Biochemist: The target is DNA polymerase III subunit chi from unclassified Gilvimarinus, possibly one domain of it.
Target sequence: MTRIDFYVLQSNDTQTRFEFACRLLDKAVKGDHQSVVALNSSQDQSTLEHTLLHFRPETYLPFRSHSDKDSAEPIILDTSGQGPYHDILICLKDELPENFSQYQRVIEIVTQDAHTLKSTRAHWAFFKDRGYPVHHHTV
Starting binder: NFLAGLDVSGLSPEGKEVARKLEEIYQAYRNDPAAPIEEVFRKAHTVIEQHSALYASLSPEQADTLEGILLRFFRTVRRVYERRRQ
Every pose and outcome we discuss is computed; nobody has tested any of it at the bench. The first mutation is R42Y, on the binder's helix 2. What does R42 do beforehand?

Structural biologist: Its backbone hydrogen-bonds to the backbone of target P57, and its side chain forms a salt bridge with target E58. The swap is predicted to be harmless, with no real gain, so the working design stays as it is. Y42 keeps the backbone bond and rests against P57 and E58, while binder H45 loses its hydrogen bond to the backbone of L53. Perhaps the tyrosine's broad contact makes up for the lost charge pairing.

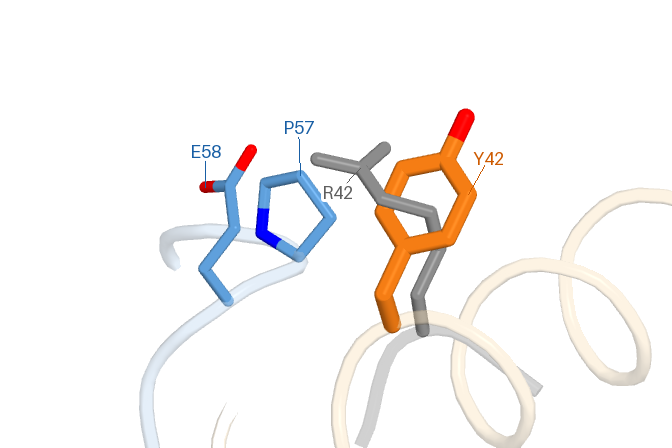
R42Y in close-up, with the old side chain in gray, the new one in orange and target residues P57 and E58 in blue. Dashes in these pictures mark polar contacts in a single prediction; some don't hold up in repeat predictions, and the text doesn't count them.

Biochemist: Next comes Y55L, on helix 3. What does Y55 touch?

Structural biologist: Only the edges of target H50 and H54, and lightly. Even so, the mutation is predicted to be severely harmful, and the working design is unchanged. The model no longer places the complex with confidence, so there are no new contacts to read. Such slight contacts don't explain so large a loss.

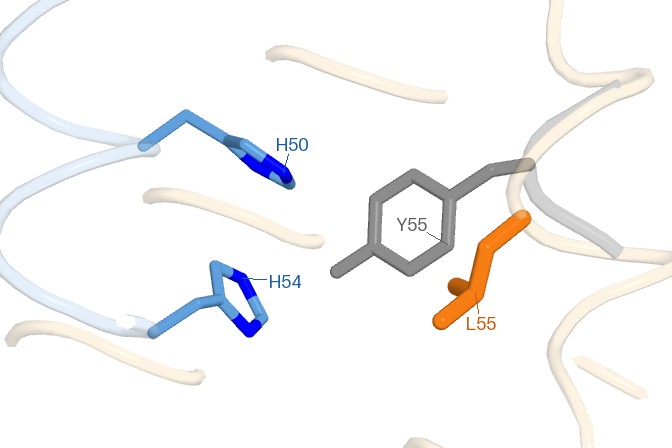
Y55L laid onto the earlier design's pose, near target H50 and H54.

Biochemist: F74I moves us to helix 4. What is F74's job?

Structural biologist: It lies against target L53 and Y60. Isoleucine there is predicted to be harmful, plainly though not drastically, and we keep F74. The binding pose becomes uncertain. One likely reason is that isoleucine is greasy but not aromatic, so it may be a poorer partner for Y60.

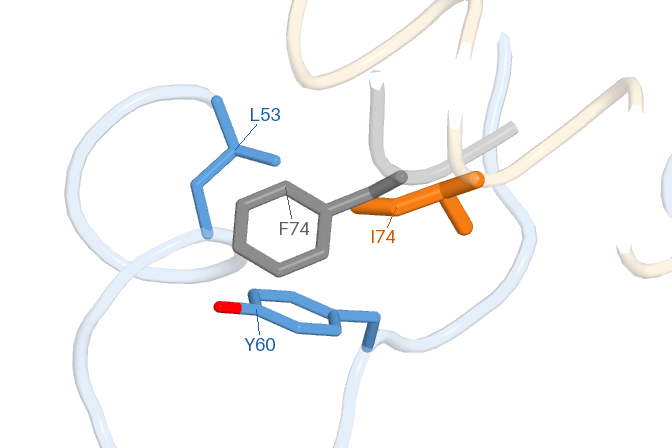
F74I beside target L53 and Y60.

Biochemist: Now two neighbors change together, F74E and R75N. What does R75 contribute?

Structural biologist: R75 lies along target Y60 and hydrogen-bonds to the backbone of F63, while F74 covers L53 and Y60 as before. The pair is predicted to be severely harmful, and neither mutation is kept. No reliable pose remains. The double change removes both an aromatic ring and a positive charge, but we can't say which loss matters more.

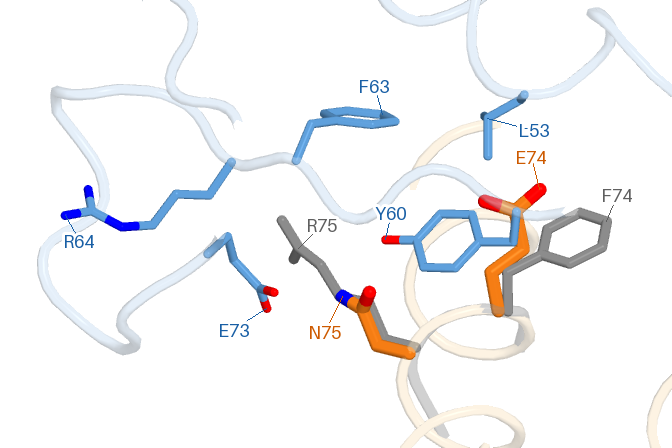
F74E and R75N laid onto the earlier design's pose, near target L53, Y60, F63, R64 and E73.

Biochemist: Back on helix 2, the mutation is F41K. Which target residues does F41 meet?

Structural biologist: E58, T59 and Y60, all in one loop. Lysine is predicted to be strongly harmful here, so F41 stays. The model can't settle on a pose. A positive charge near E58 might sound attractive, but it apparently doesn't replace the ring's nonpolar contact.

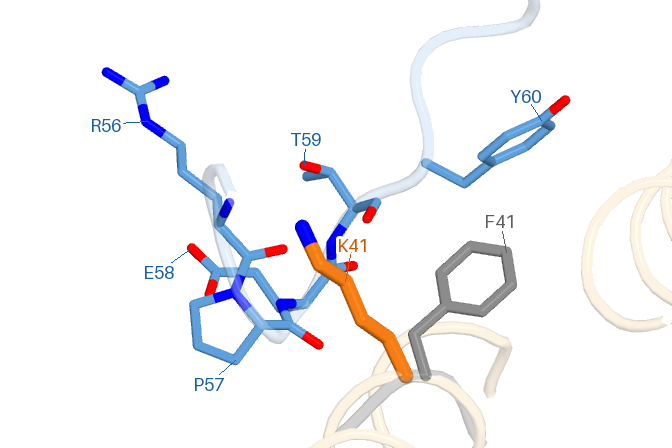
F41K laid onto the earlier design's pose, near target R56, P57, E58, T59 and Y60.

Biochemist: H45E is one turn further along helix 2. What does H45 do?

Structural biologist: Its side chain hydrogen-bonds to the backbone of target L53 and rests on P57. The glutamate is predicted to be very harmful, and H45 is retained. The predicted interface loses its definition. A likely factor is the new negative charge, which comes close to target E58.

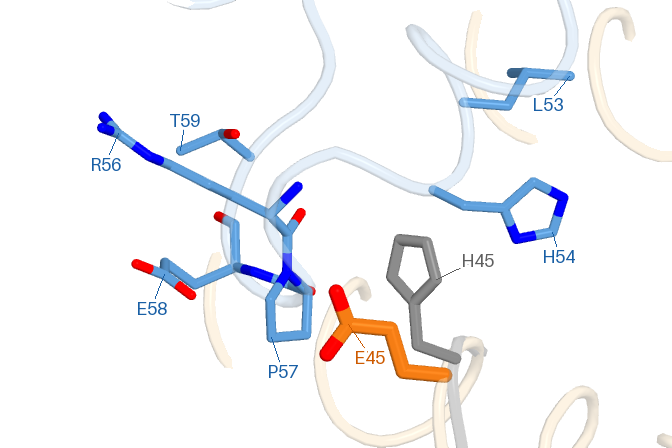
H45E laid onto the earlier design's pose, near target L53, H54, R56, P57, E58 and T59.

Biochemist: E38Y sits earlier on the same helix. What is E38 touching?

Structural biologist: Just target E58. Replacing it is predicted to be badly harmful, and the working design stands. That is surprising, since E38 and E58 are both acidic and removing one charge could have eased repulsion. With no trustworthy pose for Y38, the contacts leave the result unexplained.

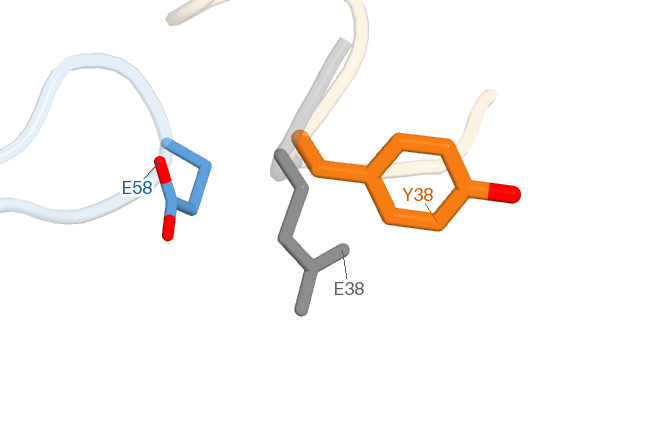
E38Y laid onto the earlier design's pose, near target E58.

Biochemist: Position 41 again, this time F41L. The phenylalanine still covers E58, T59 and Y60. How does leucine do?

Structural biologist: It is predicted to be severely harmful, so F41 remains. The pose is again unreliable. Leucine is nonpolar like phenylalanine but smaller and without a ring, which suggests that this loop needs the aromatic side chain and not just any greasy one.

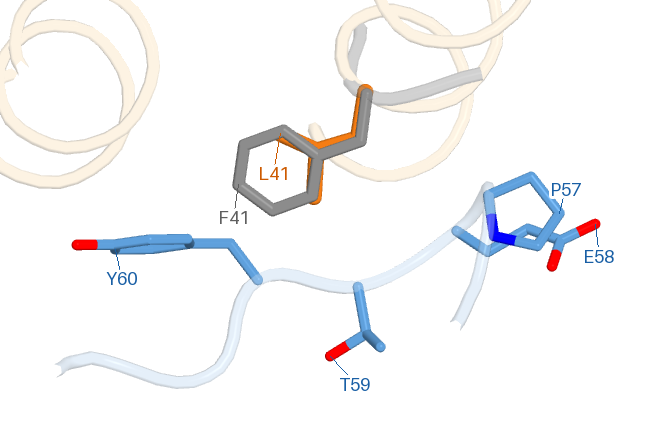
F41L beside target P57, E58, T59 and Y60.

Biochemist: F74G strips the side chain from helix 4's contact with L53 and Y60. What follows?

Structural biologist: A strongly harmful effect, according to the prediction, and F74 stays. No dependable pose survives. Glycine has no side chain to cover L53 or Y60, and it also tends to loosen helices, so either effect could contribute.

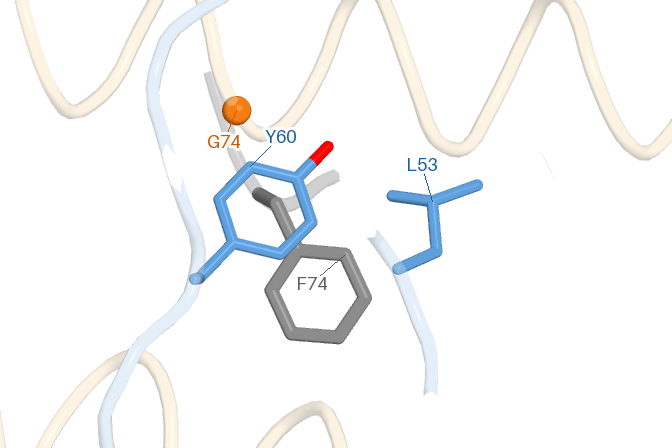
F74G beside target L53 and Y60.

Biochemist: R75L tests the next residue by itself. R75 lies on Y60 and bonds to the backbone of F63. What changes?

Structural biologist: The mutation is predicted to be very harmful, and the arginine is kept. The model loses confidence in the complex. Leucine can't form a side-chain hydrogen bond, so the link to F63 is probably missed.

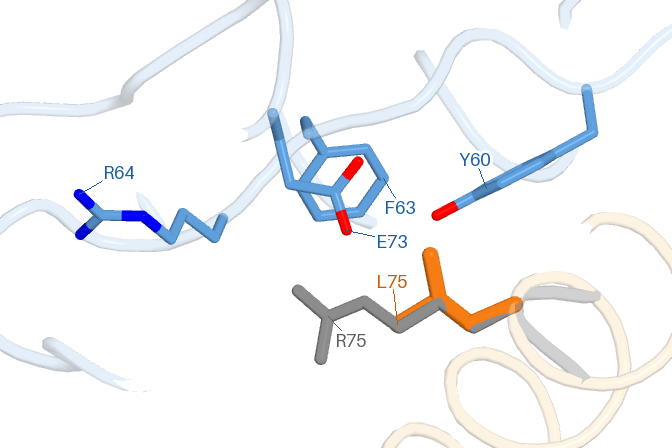
R75L laid onto the earlier design's pose, near target Y60, F63, R64 and E73.

Biochemist: The next round pairs T46N on helix 2 with F74L on helix 4. Does T46 touch the target?

Structural biologist: Not steadily, whereas F74 still covers L53 and Y60. Together they are predicted to be harmful, to a moderate degree, and neither is adopted. The pose is unclear. Losing the ring at 74 is the more obvious suspect, given T46's lack of contact, but the pair doesn't prove it.

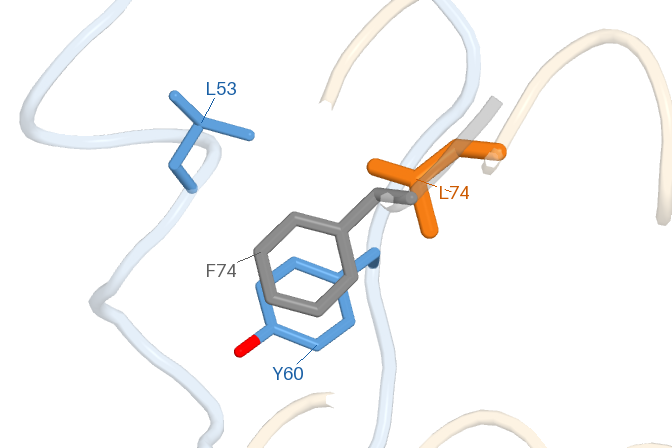
F74L, from the paired round, beside target L53 and Y60.

Biochemist: F74L returns, now with H45M. H45 holds the backbone of L53 and rests on P57. What is the outcome?

Structural biologist: The combination is predicted to be severely harmful, and the working design keeps both original residues. There is no firm pose to inspect. Methionine can't readily replace histidine's hydrogen bond, which may add to the cost of changing F74, though the two effects can't be separated.

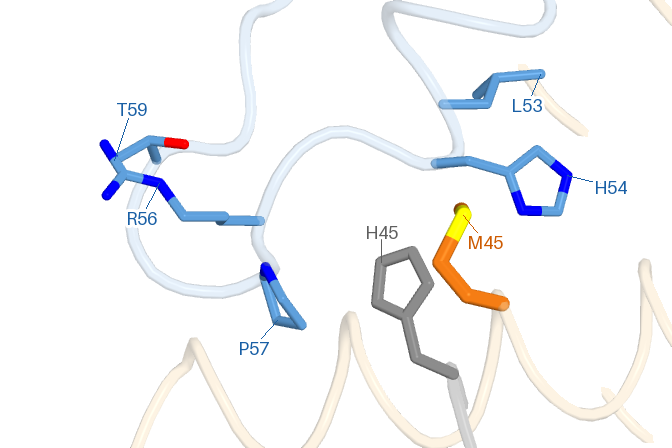
H45M, from the paired round, near target L53, H54, R56, P57 and T59.

Biochemist: Now E67Q and F74A, both on helix 4. What does E67 do?

Structural biologist: It hydrogen-bonds to target H50 and lies against it; F74's contacts are as before. The pair is predicted to be harmful, clearly but not extremely, and is dropped. The interface can't be placed with confidence. Glutamine removes a negative charge near a histidine and alanine removes a ring, so either could be responsible.

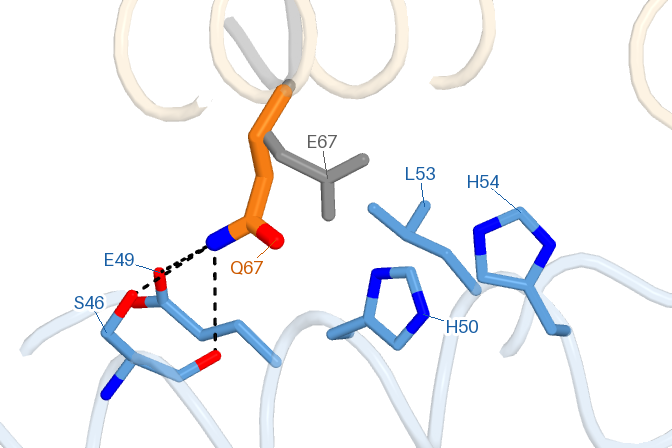
E67Q, from the paired round, near target S46, E49, H50, L53 and H54.

Biochemist: F41E and F74W come together, changing both phenylalanines. What happens to their contacts with the E58 to Y60 loop and with L53?

Structural biologist: They can no longer be read, because the pose is uncertain. The pair is predicted to be strongly harmful, and both phenylalanines stay. Glutamate puts a negative charge near target E58, a plausible problem, but tryptophan's share remains unknown.

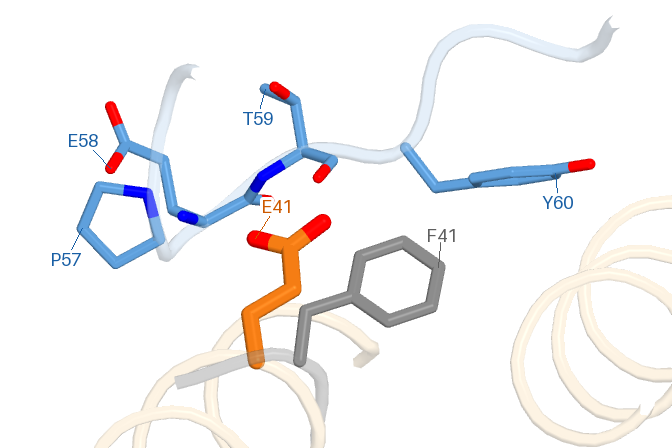
F41E laid onto the earlier design's pose, near target P57, E58, T59 and Y60.

Biochemist: R42Y is back, joined by L70T on helix 4. R42 has its backbone bond to P57 and its salt bridge to E58. And L70?

Structural biologist: L70 only grazes target L53 and H54. The pair is predicted to be severely harmful, so neither is kept. No solid pose remains. R42Y alone was harmless, so suspicion falls on L70T, perhaps because threonine is smaller and more polar, or on the combination.

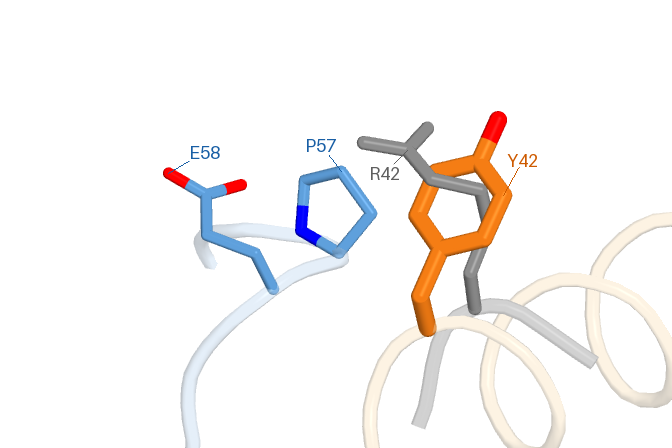
R42Y, from the paired round, beside target P57 and E58.

Biochemist: E67D shortens the acidic side chain that bonds to H50. What does the model say?

Structural biologist: It is predicted to be greatly helpful, and E67D enters the working design. D67 hydrogen-bonds to both H50 and H54 and also touches L53. Elsewhere, Y55 gains a hydrogen bond to H54 and L71 reaches L53, while H45 gives up its bond to L53's backbone. The acid is kept at a shorter length, which seems to suit the two histidines.

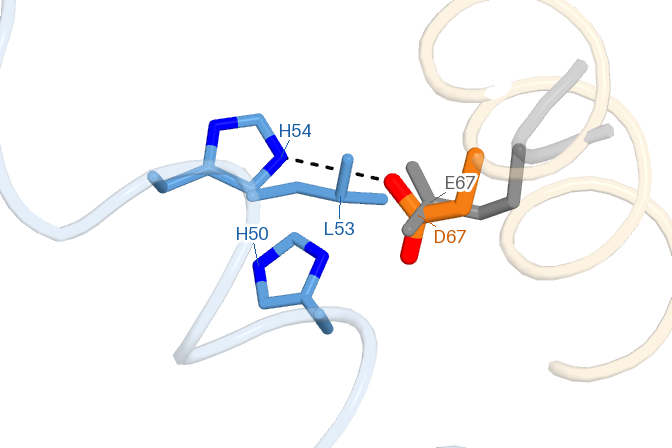
E67D beside target H50, L53 and H54.

Biochemist: On top of E67D, we have F74K with V77S. F74 covers L53 and Y60; does V77 touch the target?

Structural biologist: No, and neither does S77. The pair is predicted to be helpful, and both mutations are carried forward. K74 hydrogen-bonds to the backbone of L53 and T59 and still lies on Y60. H45 regains its bond to L53's backbone, and R75 gains one to Y60, though R42 loses its backbone bond to P57. Lysine's reach and polarity probably help, but V77S was never tested alone.

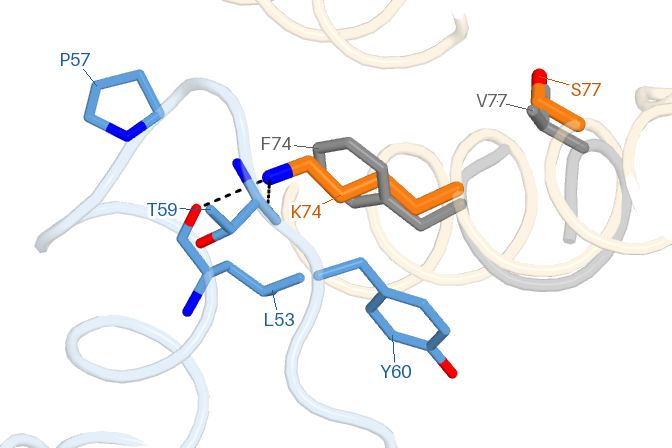
F74K and V77S, with target L53, P57, T59 and Y60.

Biochemist: R75L is repeated in this new working design, where R75 bonds to Y60 and to the backbone of F63. Does the changed background matter?

Structural biologist: Not for the verdict: it is again predicted to be severely harmful, and R75 stays. This time the pose is readable. L75 still lies on Y60 but has neither hydrogen bond, the likeliest reason for the drop. R78 gains a salt bridge to target E73 and contact with P62, apparently too little to compensate.

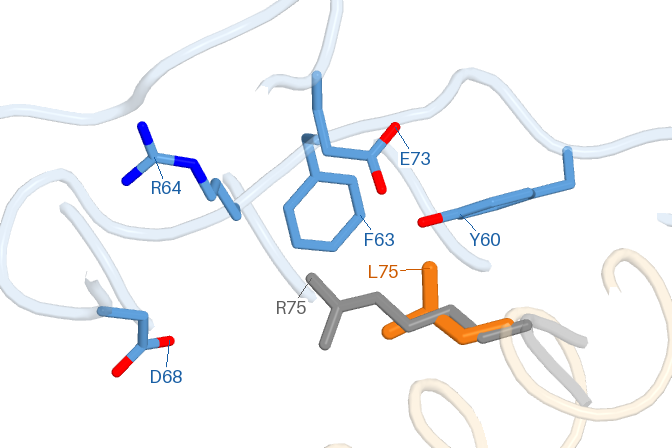
R75L beside target Y60, F63, R64, D68 and E73.

Biochemist: R78W is further along helix 4. What does R78 touch now?

Structural biologist: Only Y60. Tryptophan is predicted to be harmless, no better and no worse overall, so R78 is kept. W78 spreads over Y60, P62, A72, E73 and P74, but H45 loses its bond to L53's backbone and F41 its contact with E58. The gains and losses may roughly cancel.

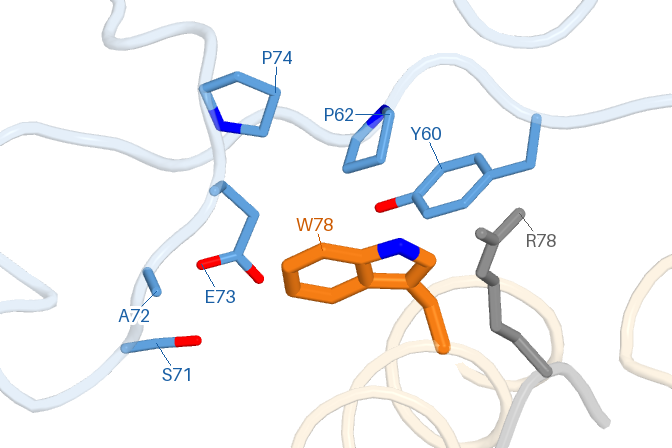
R78W beside target Y60, P62, S71, A72, E73 and P74.

Biochemist: Which design stands at the end?

Structural biologist: The one with E67D, F74K and V77S, predicted to be far better than the start.
Final binder: NFLAGLDVSGLSPEGKEVARKLEEIYQAYRNDPAAPIEEVFRKAHTVIEQHSALYASLSPEQADTLDGILLRFKRTSRRVYERRRQ

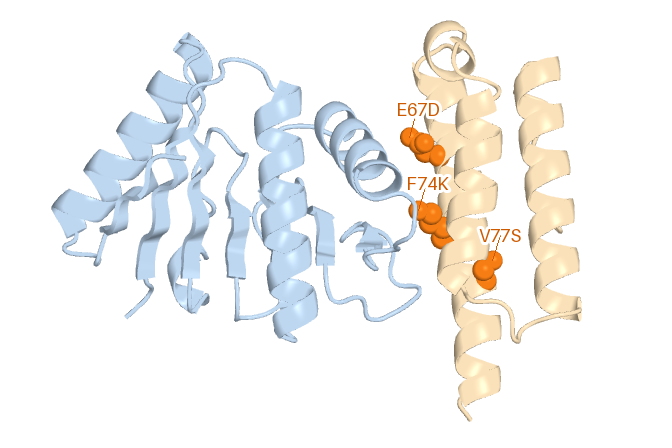
The whole final complex, target in pale blue and binder in pale orange, with side chains that differ from the start as orange spheres.

Biochemist: So what does this target want from a binder?

Structural biologist: The predictions favor an aromatic residue at 41, over the loop from E58 to Y60; leucine and lysine each fail there alone. At 45 they favor histidine, which can bond to L53's backbone, and they disfavor glutamate. At 67 a short acid suits H50 and H54. At 75 arginine matters in both backgrounds, since leucine loses its hydrogen bonds.

Biochemist: And position 74?

Structural biologist: Phenylalanine beats isoleucine and glycine in the starting background. Lysine looks better still once D67 is present, but it arrived with V77S and wasn't tried without D67. Keep Y55 and E38 too, even though their contacts don't explain why they matter. L70 probably deserves the same caution.

Biochemist: Where is there freedom?

Structural biologist: At 42 and 78, where a large aromatic is tolerated without a predicted gain. What to avoid is acid near E58 at position 45, and probably at 41, and trading a side chain that makes hydrogen bonds for a merely greasy one. More contacts don't guarantee a better prediction, as R78W shows.